# Antibody Fv design against a Proteinivorax DUF2087 domain-containing protein

Target sequence: MNEIFETTQAQQEKIIKNYFEENEKLKLKQMPAKQKRKAVILKRIAEEFNPDSKYTEKEVNDLIENIYPDYVTIRRYLIEFGFMERTKDGSKYWIKR

Starting Fv, with heavy (HC) and light (LC) chains each numbered sequentially: VH: QVQLQQPGAELVMPGASVKLSCKASGYDFLFYPMHWVKQRPGEGLEWIGEIFPYFGRTNDNQKFKGKATLTVDKSSSTAYMQLSSLTSEDSAVYYCARTQPGEGFGLAIAYWGQGTSVTVSS VL: DIQMTQSPSSLSASLGGKVTITCKASQDIRSYLAWYQHKPGKGPRLLIHYASNLQPGIPSRFSGSGSGRDYSFSISNLEPVDIATYYCLQYDFPLTFGAGTKLELK

Predicted starting complex, target first:
Amino acid sequence: MNEIFETTQAQQEKIIKNYFEENEKLKLKQMPAKQKRKAVILKRIAEEFNPDSKYTEKEVNDLIENIYPDYVTIRRYLIEFGFMERTKDGSKYWIKR
Amino acid sequence: QVQLQQPGAELVMPGASVKLSCKASGYDFLFYPMHWVKQRPGEGLEWIGEIFPYFGRTNDNQKFKGKATLTVDKSSSTAYMQLSSLTSEDSAVYYCARTQPGEGFGLAIAYWGQGTSVTVSS
Amino acid sequence: DIQMTQSPSSLSASLGGKVTITCKASQDIRSYLAWYQHKPGKGPRLLIHYASNLQPGIPSRFSGSGSGRDYSFSISNLEPVDIATYYCLQYDFPLTFGAGTKLELK
């Protein structure tokens, strides 16, 4: 599994509380500067996707944009950190099991 | 403070392989993708691909599939690109580079090595 | 892949003058565009990201604008140190550079 997630559940919950708004919709307040904290917020964002679905790039963008305006950064990170996979041509995205 | 150190030149034979190095310092090497960019003499810049050092995961330009293989050595904070089956088309300057930290819509390439000039002699 | 058409390929301008370089994308890139200065023997230097955001330490005589598919980059009050080749980059996957613009001073 991903070694970035050696943080405790309590540590992860604190990071999520600090970086997300606790309103009706999930909103990321700011991008963490620490890369390990990025992994935690990306894991939380990945949970907003249905693991049984495949998405077009536009659908991924639209979902992420509701959470954070810089959706390209988040989408690239979800791939780079290994939370999502995509086809080589970028036509379909899905949660990595 | 971010520094990417590359050897200046490599002279190689056609058909051989070469492994280019990029030693990183001044940042958390494991948690930033390393990019590679090609520039042939008198031509523009071309993105080859990237590797995320912590996971070894790559995203590659399909034009370089089978040509370029990206790897890292985590313990030495060094990224590598191996170019295989060298031809004159591979004679170029090759840069390693790192992105901005991903804030403020900032995921552009920001920190560059000085480049390694690869010459494939006949 | 997204193609970037950069114009002109070269230009000459006088010290103290102003130049403008353009990049047109083959599709909407939503301002995920950067501008670079590249001098021989050195790695490129990031000047601007997100179409218009000037990097720390870059003089304000450099500017960028545009949206959608159409982007512009300008240098005002040209100095001898501005002799270089300039590139745009769209920075979604896969990353694509414009062909470059060689700037010479008269």

All structures and outcomes here are predictions from a structural model, not measurements.

## Round 1: HC R57Y/T99R

HC R57, in CDR-H2, lay against target E80 and G82, near the like-charged K96. HC T99, in CDR-H3, grazed target R76. Carrying R57Y/T99R, the binder was predicted to bind far worse than the starting design, which remained the working design. The variant had no reliable pose. An arginine beside target R76 may have been repelled, but the two substitutions were not separated.

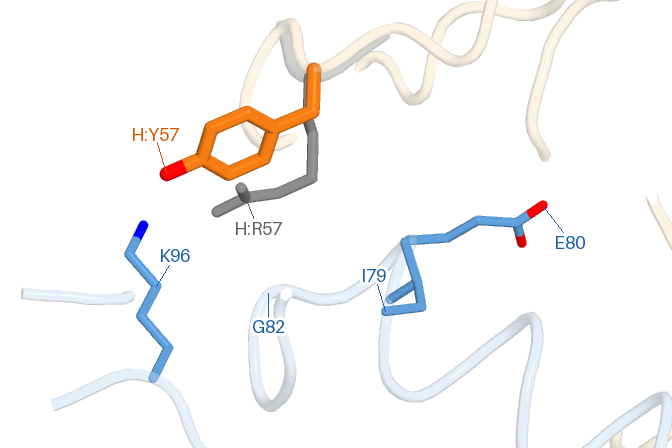
HC R57Y overlaid on the earlier pose near target E80, G82 and K96, with the old side chain gray, the new one orange and the target's residues blue. In every panel, a dashed line is a polar contact in that particular model; some don't hold up in repeat predictions, and the text doesn't count them.

## Round 2: HC L107V, LC F93E

HC L107, in CDR-H3, contacted target T73, R76 and Y77, with a backbone hydrogen bond to R76. LC F93, in CDR-L3, rested on target R76 and R86. In the L107V/F93E variant, predicted binding was much weaker than in the working design, and the pair was dropped. No dependable pose emerged. Both substitutions trimmed nonpolar surface around target R76, which may have loosened the fit.

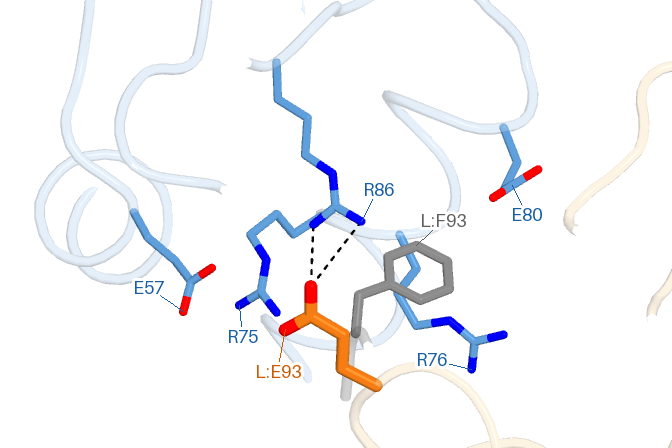
LC F93E with target E57, R75, R76 and R86.

## Round 3: HC F55V

HC F55, in CDR-H2, sat against target I4 and F81. With F55V, the modelled complex seemed more loosely bound, so phenylalanine stayed. Valine only brushed target E80 and F81, and small contact gains elsewhere did not compensate. The short, branched side chain probably lacked the reach to cover this patch.

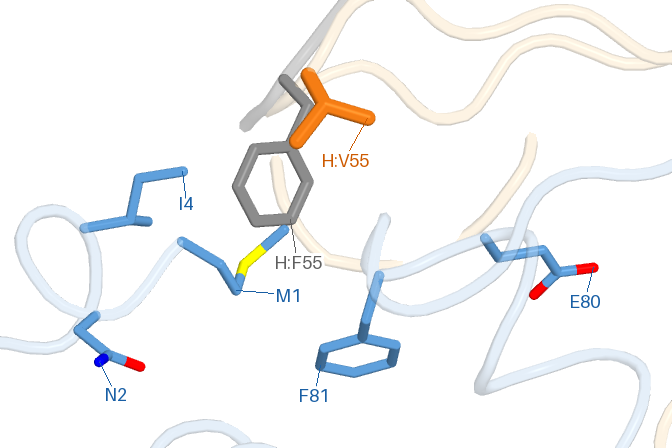
HC F55V with target I4, E80 and F81.

## Round 4: HC F52H/Y54F

In CDR-H2, HC F52 contacted target E80 and F81, and HC Y54 touched target I4. Owing to F52H/Y54F, the complex was predicted to weaken sharply, and neither was kept. The model could not place the variant with confidence. A smaller, more polar histidine may have suited target F81 poorly, though the missing tyrosine hydroxyl could also have mattered.

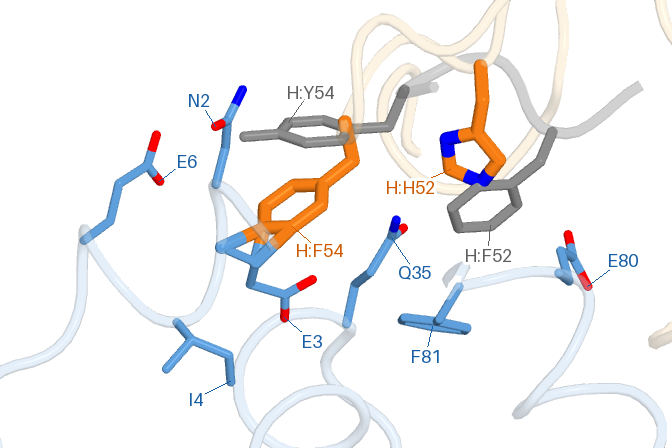
HC F52H/Y54F with target I4, E80 and F81.

## Round 5: HC F105L, LC F93Y

HC F105, in CDR-H3, lay over target P69 and D70 and hydrogen-bonded to D70 through its backbone. LC F93 touched target R76 and R86. Carrying F105L/F93Y, the binder was greatly impaired in predicted binding, and the working design stood. The pose was uncertain. Leucine may have been a poor replacement for a flat ring against the target's loop, but its effect could not be told from the tyrosine's.

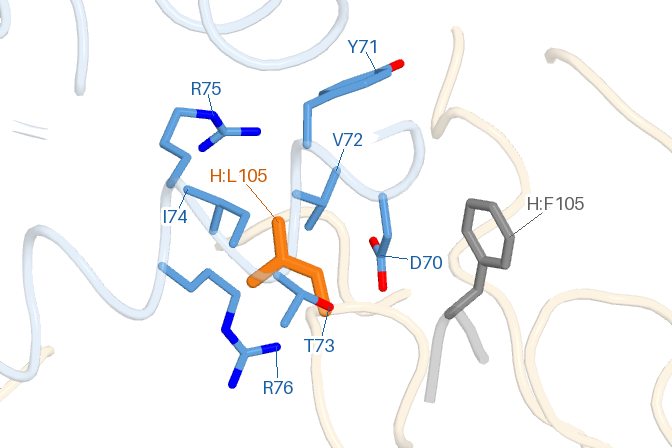
HC F105L overlaid on the earlier pose near target D70, Y71 and T73.

## Round 6: HC N59W

HC N59, in CDR-H2, made only glancing contact with target I79, E80 and R86. In the N59W variant, the computed bond with the target was stronger, and it became the working design. Tryptophan settled against target I79 and E80. HC E50 gained a salt bridge to target R76, while LC Y91 lost its backbone hydrogen bond to that residue. The broad indole ring probably filled space that asparagine had left open.

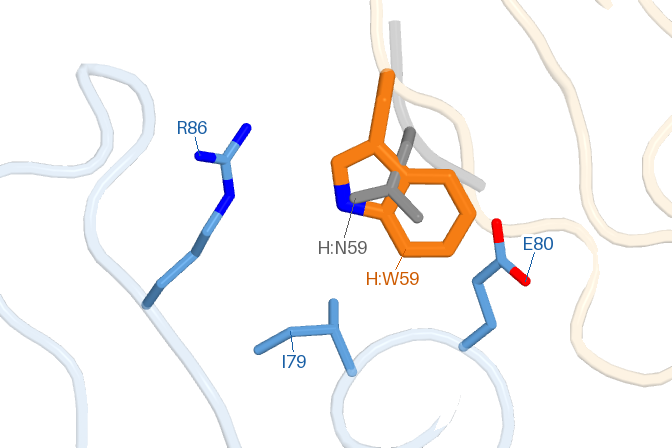
HC N59W with target I79, E80 and R86.

## Round 7: HC E50A, LC D92R

HC E50, in CDR-H2, formed a salt bridge with target R76, despite lying close to the acidic E80. LC D92, in CDR-L3, paired with target R75 and touched V72. With E50A/D92R, the predicted complex seemed far more loosely bound, and both acids were retained. No credible pose was found. The pair removed the partners of two target arginines and put a positive charge beside one, a likely cause of the loss.

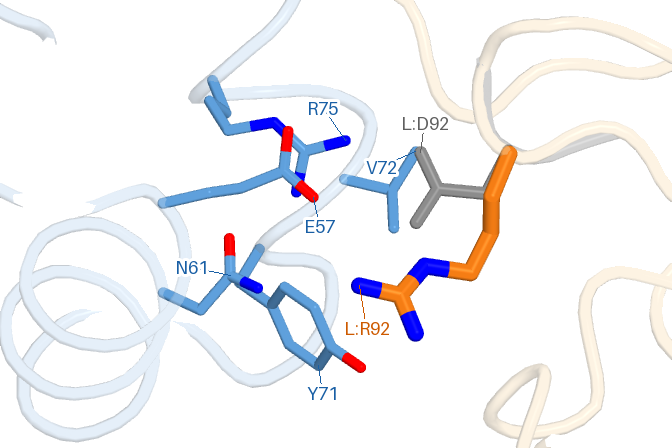
LC D92R overlaid on the earlier pose near target E57, V72 and R75.

## Round 8: HC Y32N, LC F93E

HC Y32, in CDR-H1, skimmed target Q35, and LC F93 still rested on target R76 and R86. Owing to Y32N/F93E, the modelled complex weakened, and the pair was set aside. HC N32 made no lasting contact, and neighbouring HC F31 lost its backbone hydrogen bond to target Q35. LC E93 lay against target E57, where like charges may have repelled. Since glutamate permitted a pose here, L107V may have contributed to the larger loss in round 2.

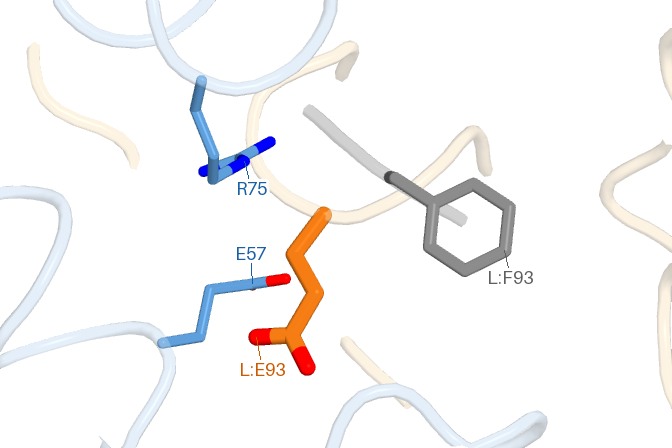
LC F93E with target E57 and R75, the old binder overlaid on the new pose.

## Round 9: HC R57I, LC F93Q

HC R57 sat near the like-charged target K96, and LC F93 contacted target R76 and R86. Carrying R57I/F93Q, the binder was improved in predicted binding and became the working design. HC I57 fitted against target I79 and E80, while LC Q93 hydrogen-bonded to target E57. HC W59 shifted from target I79 onto R76 and R86, and HC G102 gained a backbone hydrogen bond to target Y77. Relief of charge repulsion and a neutral partner for target E57 could each have helped.

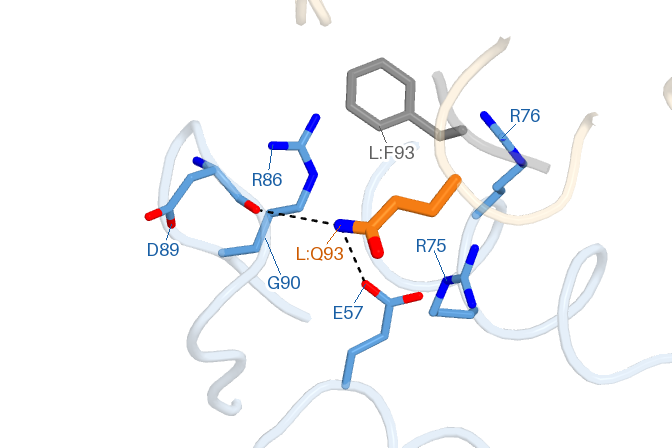
LC F93Q with target E57, R75, R76 and R86.

## Round 10: HC G102A/G106L

In CDR-H3, HC G102 made a backbone hydrogen bond to target Y77, and HC G106 lightly touched target D70 and T73. In the G102A/G106L variant, binding was predicted to be much weaker, so both glycines stayed. The model gave no trustworthy pose. Added side chains may have crowded the target helix or prevented backbone angles that glycine allows.

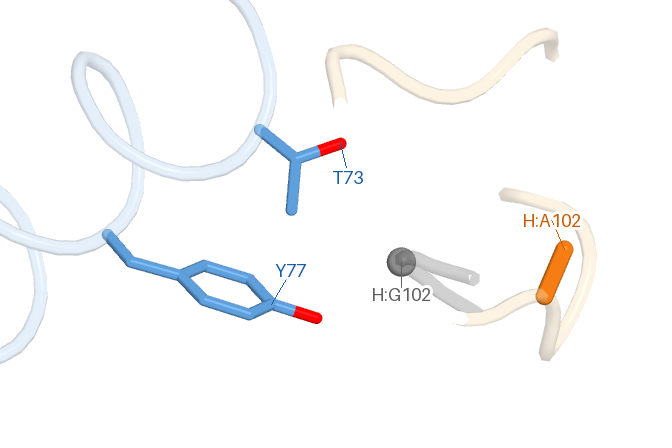
HC G102A overlaid on the earlier pose near target T73 and Y77.

## Round 11: HC G102M

This round changed only HC G102, the backbone partner of target Y77. With G102M, the modelled complex seemed much more loosely bound, and the substitution was discarded. Methionine reached target K38 and Y77, but the hydrogen bond vanished, as did one from the LC Y91 backbone to target R76. New contacts from HC T58 and L107 did not make up the difference. The long side chain probably displaced the loop.

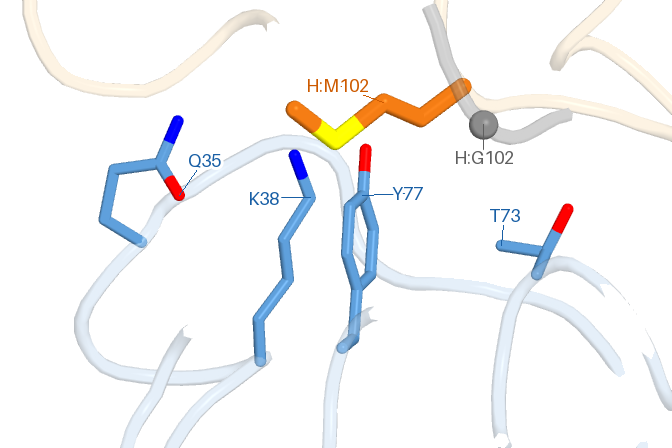
HC G102M with target K38, T73 and Y77.

## Round 12: HC F55K, LC S31G

HC F55 by now lay against target E80 and F81, while LC S31, in CDR-L1, had no persistent target contact. Owing to F55K/S31G, the complex was predicted to strengthen, and both were carried forward. HC K55 ran along target F81 and G82, and HC F31, F52 and Y54 all gained contact with F81, although HC I57 lost target I79. Lysine may have supplied the reach that valine lacked while leaving room for the nearby rings. LC G31 stayed clear of the target, but an indirect contribution could not be excluded.

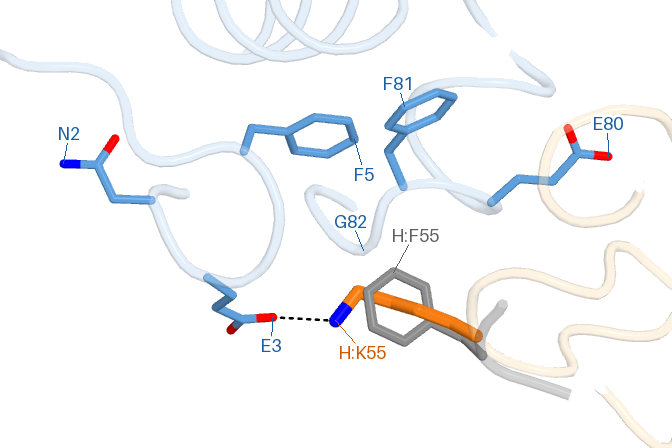
HC F55K with target E80, F81 and G82.

## Round 13: HC Y54R

HC Y54 covered a hydrophobic patch formed by target I4, F5 and F81. Carrying Y54R, the binder was severely impaired in predicted binding, so tyrosine was kept. The variant could not be positioned reliably. A flexible, charged side chain was probably a poor replacement for a ring on this nonpolar surface.

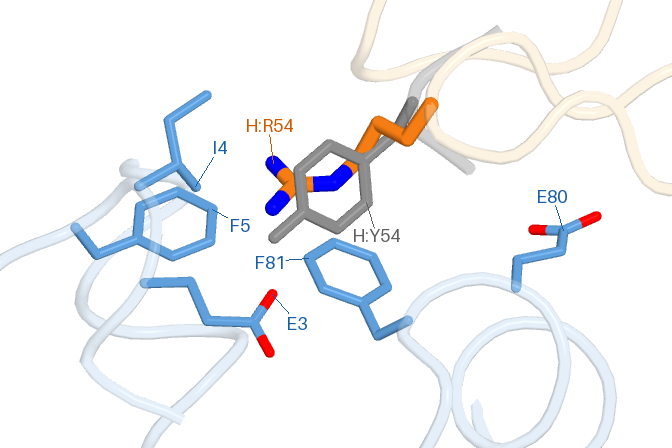
HC Y54R overlaid on the earlier pose near target I4, F5 and F81.

## Round 14: HC F31W/F105D

HC F31, in CDR-H1, nestled against target F5, Q35 and F81, and HC F105 still held target P69 and D70. In the F31W/F105D variant, the computed bond with the target was far weaker, and the working design was unchanged. No convincing pose formed. Aspartate would have traded a ring for a negative charge beside target D70, and tryptophan may have been too bulky; either could have been responsible.

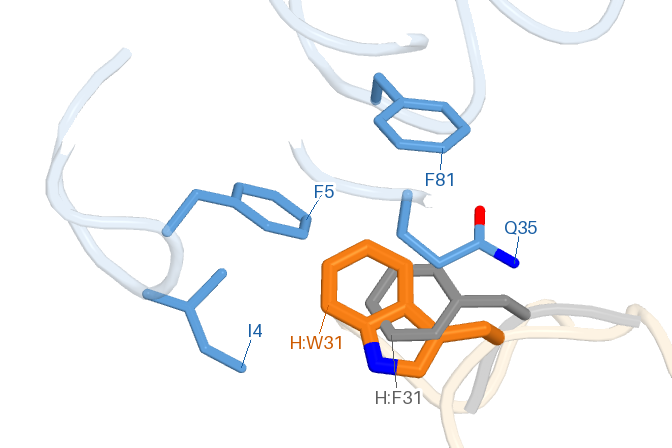
HC F31W overlaid on the earlier pose near target F5, Q35 and F81.

## Round 15: HC W59Q, LC Q93H

HC W59 spanned target R76, I79 and R86, and LC Q93 touched target E57. With W59Q/Q93H, the predicted complex seemed more loosely bound, and the pair was not adopted. HC Q59 hydrogen-bonded to target R86 but no longer covered R76 or I79. LC H93 hydrogen-bonded to target E57, while LC R30 lost a salt bridge to target D62. The new hydrogen bonds apparently did not offset the lost contacts.

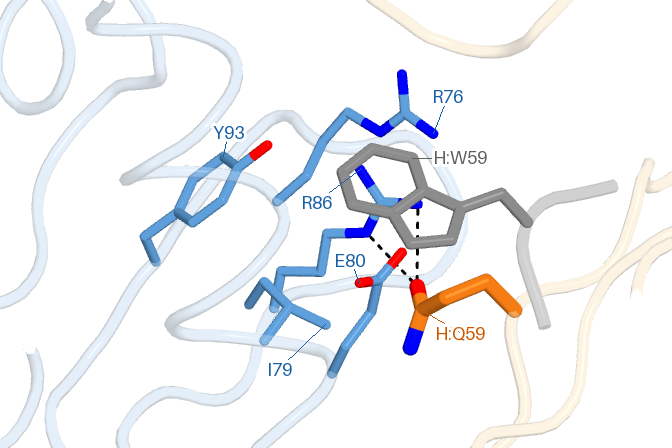
HC W59Q with target R76, I79 and R86.

## Round 16: HC W59N, LC R30Y

HC W59, lying across target R76, I79 and R86, was returned to asparagine. LC R30, in CDR-L1, formed salt bridges with target D62 and E65 and leaned on Y71. Owing to W59N/R30Y, the modelled complex weakened greatly, and both were rejected. The pose was unresolved. Undoing round 6 while removing the partner of two target acids probably cost support on both chains.

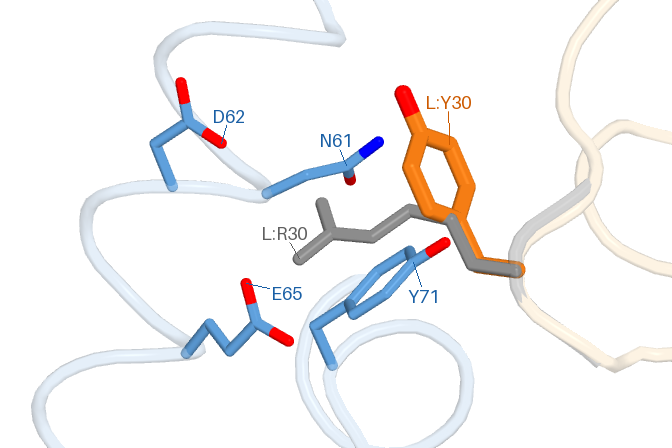
LC R30Y overlaid on the earlier pose near target D62, E65 and Y71.

## Round 17: HC G102A

HC G102, still hydrogen-bonded to target Y77, was changed to alanine alone. Carrying G102A, the binder was impaired in predicted binding, and glycine remained. Alanine touched target Y77 but lost the hydrogen bond, and LC Y91 lost its own to target R76. Even a methyl group appeared to disturb the loop. The drop was milder than with methionine or in round 10, suggesting that G106L had added to that loss.

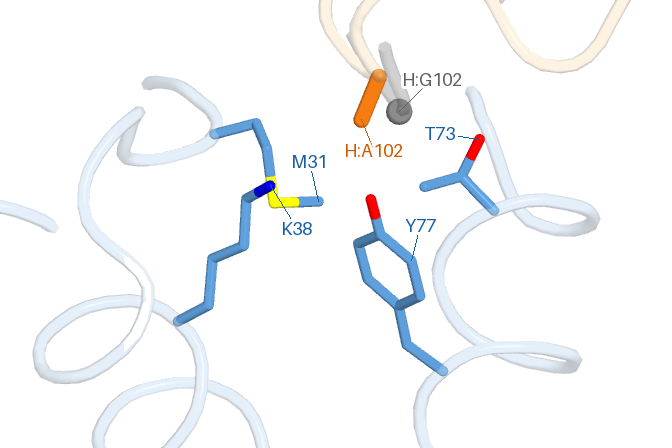
HC G102A with target K38, T73 and Y77.

## Final design

The best design came from round 12 and carried HC F55K/R57I/N59W and LC S31G/F93Q. It was predicted to bind far better than the starting Fv, with a confidently modelled interface.

Final sequence: VH: QVQLQQPGAELVMPGASVKLSCKASGYDFLFYPMHWVKQRPGEGLEWIGEIFPYKGITWDNQKFKGKATLTVDKSSSTAYMQLSSLTSEDSAVYYCARTQPGEGFGLAIAYWGQGTSVTVSS VL: DIQMTQSPSSLSASLGGKVTITCKASQDIRGYLAWYQHKPGKGPRLLIHYASNLQPGIPSRFSGSGSGRDYSFSISNLEPVDIATYYCLQYDQPLTFGAGTKLELK

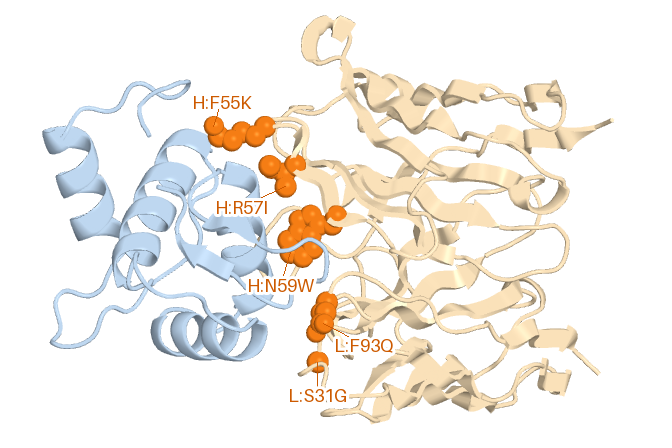
The final complex, with the target pale blue, the binder pale orange and side chains that differ from the start as orange spheres.

## What the target wants from a binder

The predictions favored aromatic rings at HC 31, 52 and 54 around the target's I4/F5/F81 patch, with a long side chain at HC 55 alongside. Tryptophan at HC 59 suited target R76, I79 and R86. In CDR-H3, the favored arrangement had HC F105 over target P69 and D70, HC L107 against target T73 and R76, and glycine at HC 102 for the backbone bond to target Y77.

The favored charges complemented the target: HC E50 faced its R76, LC D92 its R75, and LC R30 its D62 and E65. The best design also had uncharged isoleucine at HC 57 and glutamine at LC 93, beside target E57.

Single substitutions argued against a side chain at HC 102, arginine at HC 54 and valine at HC 55. Paired substitutions suggested, less certainly, avoiding broken salt bridges, acids beside target E57 or D70, and smaller residues at HC 105 and 107.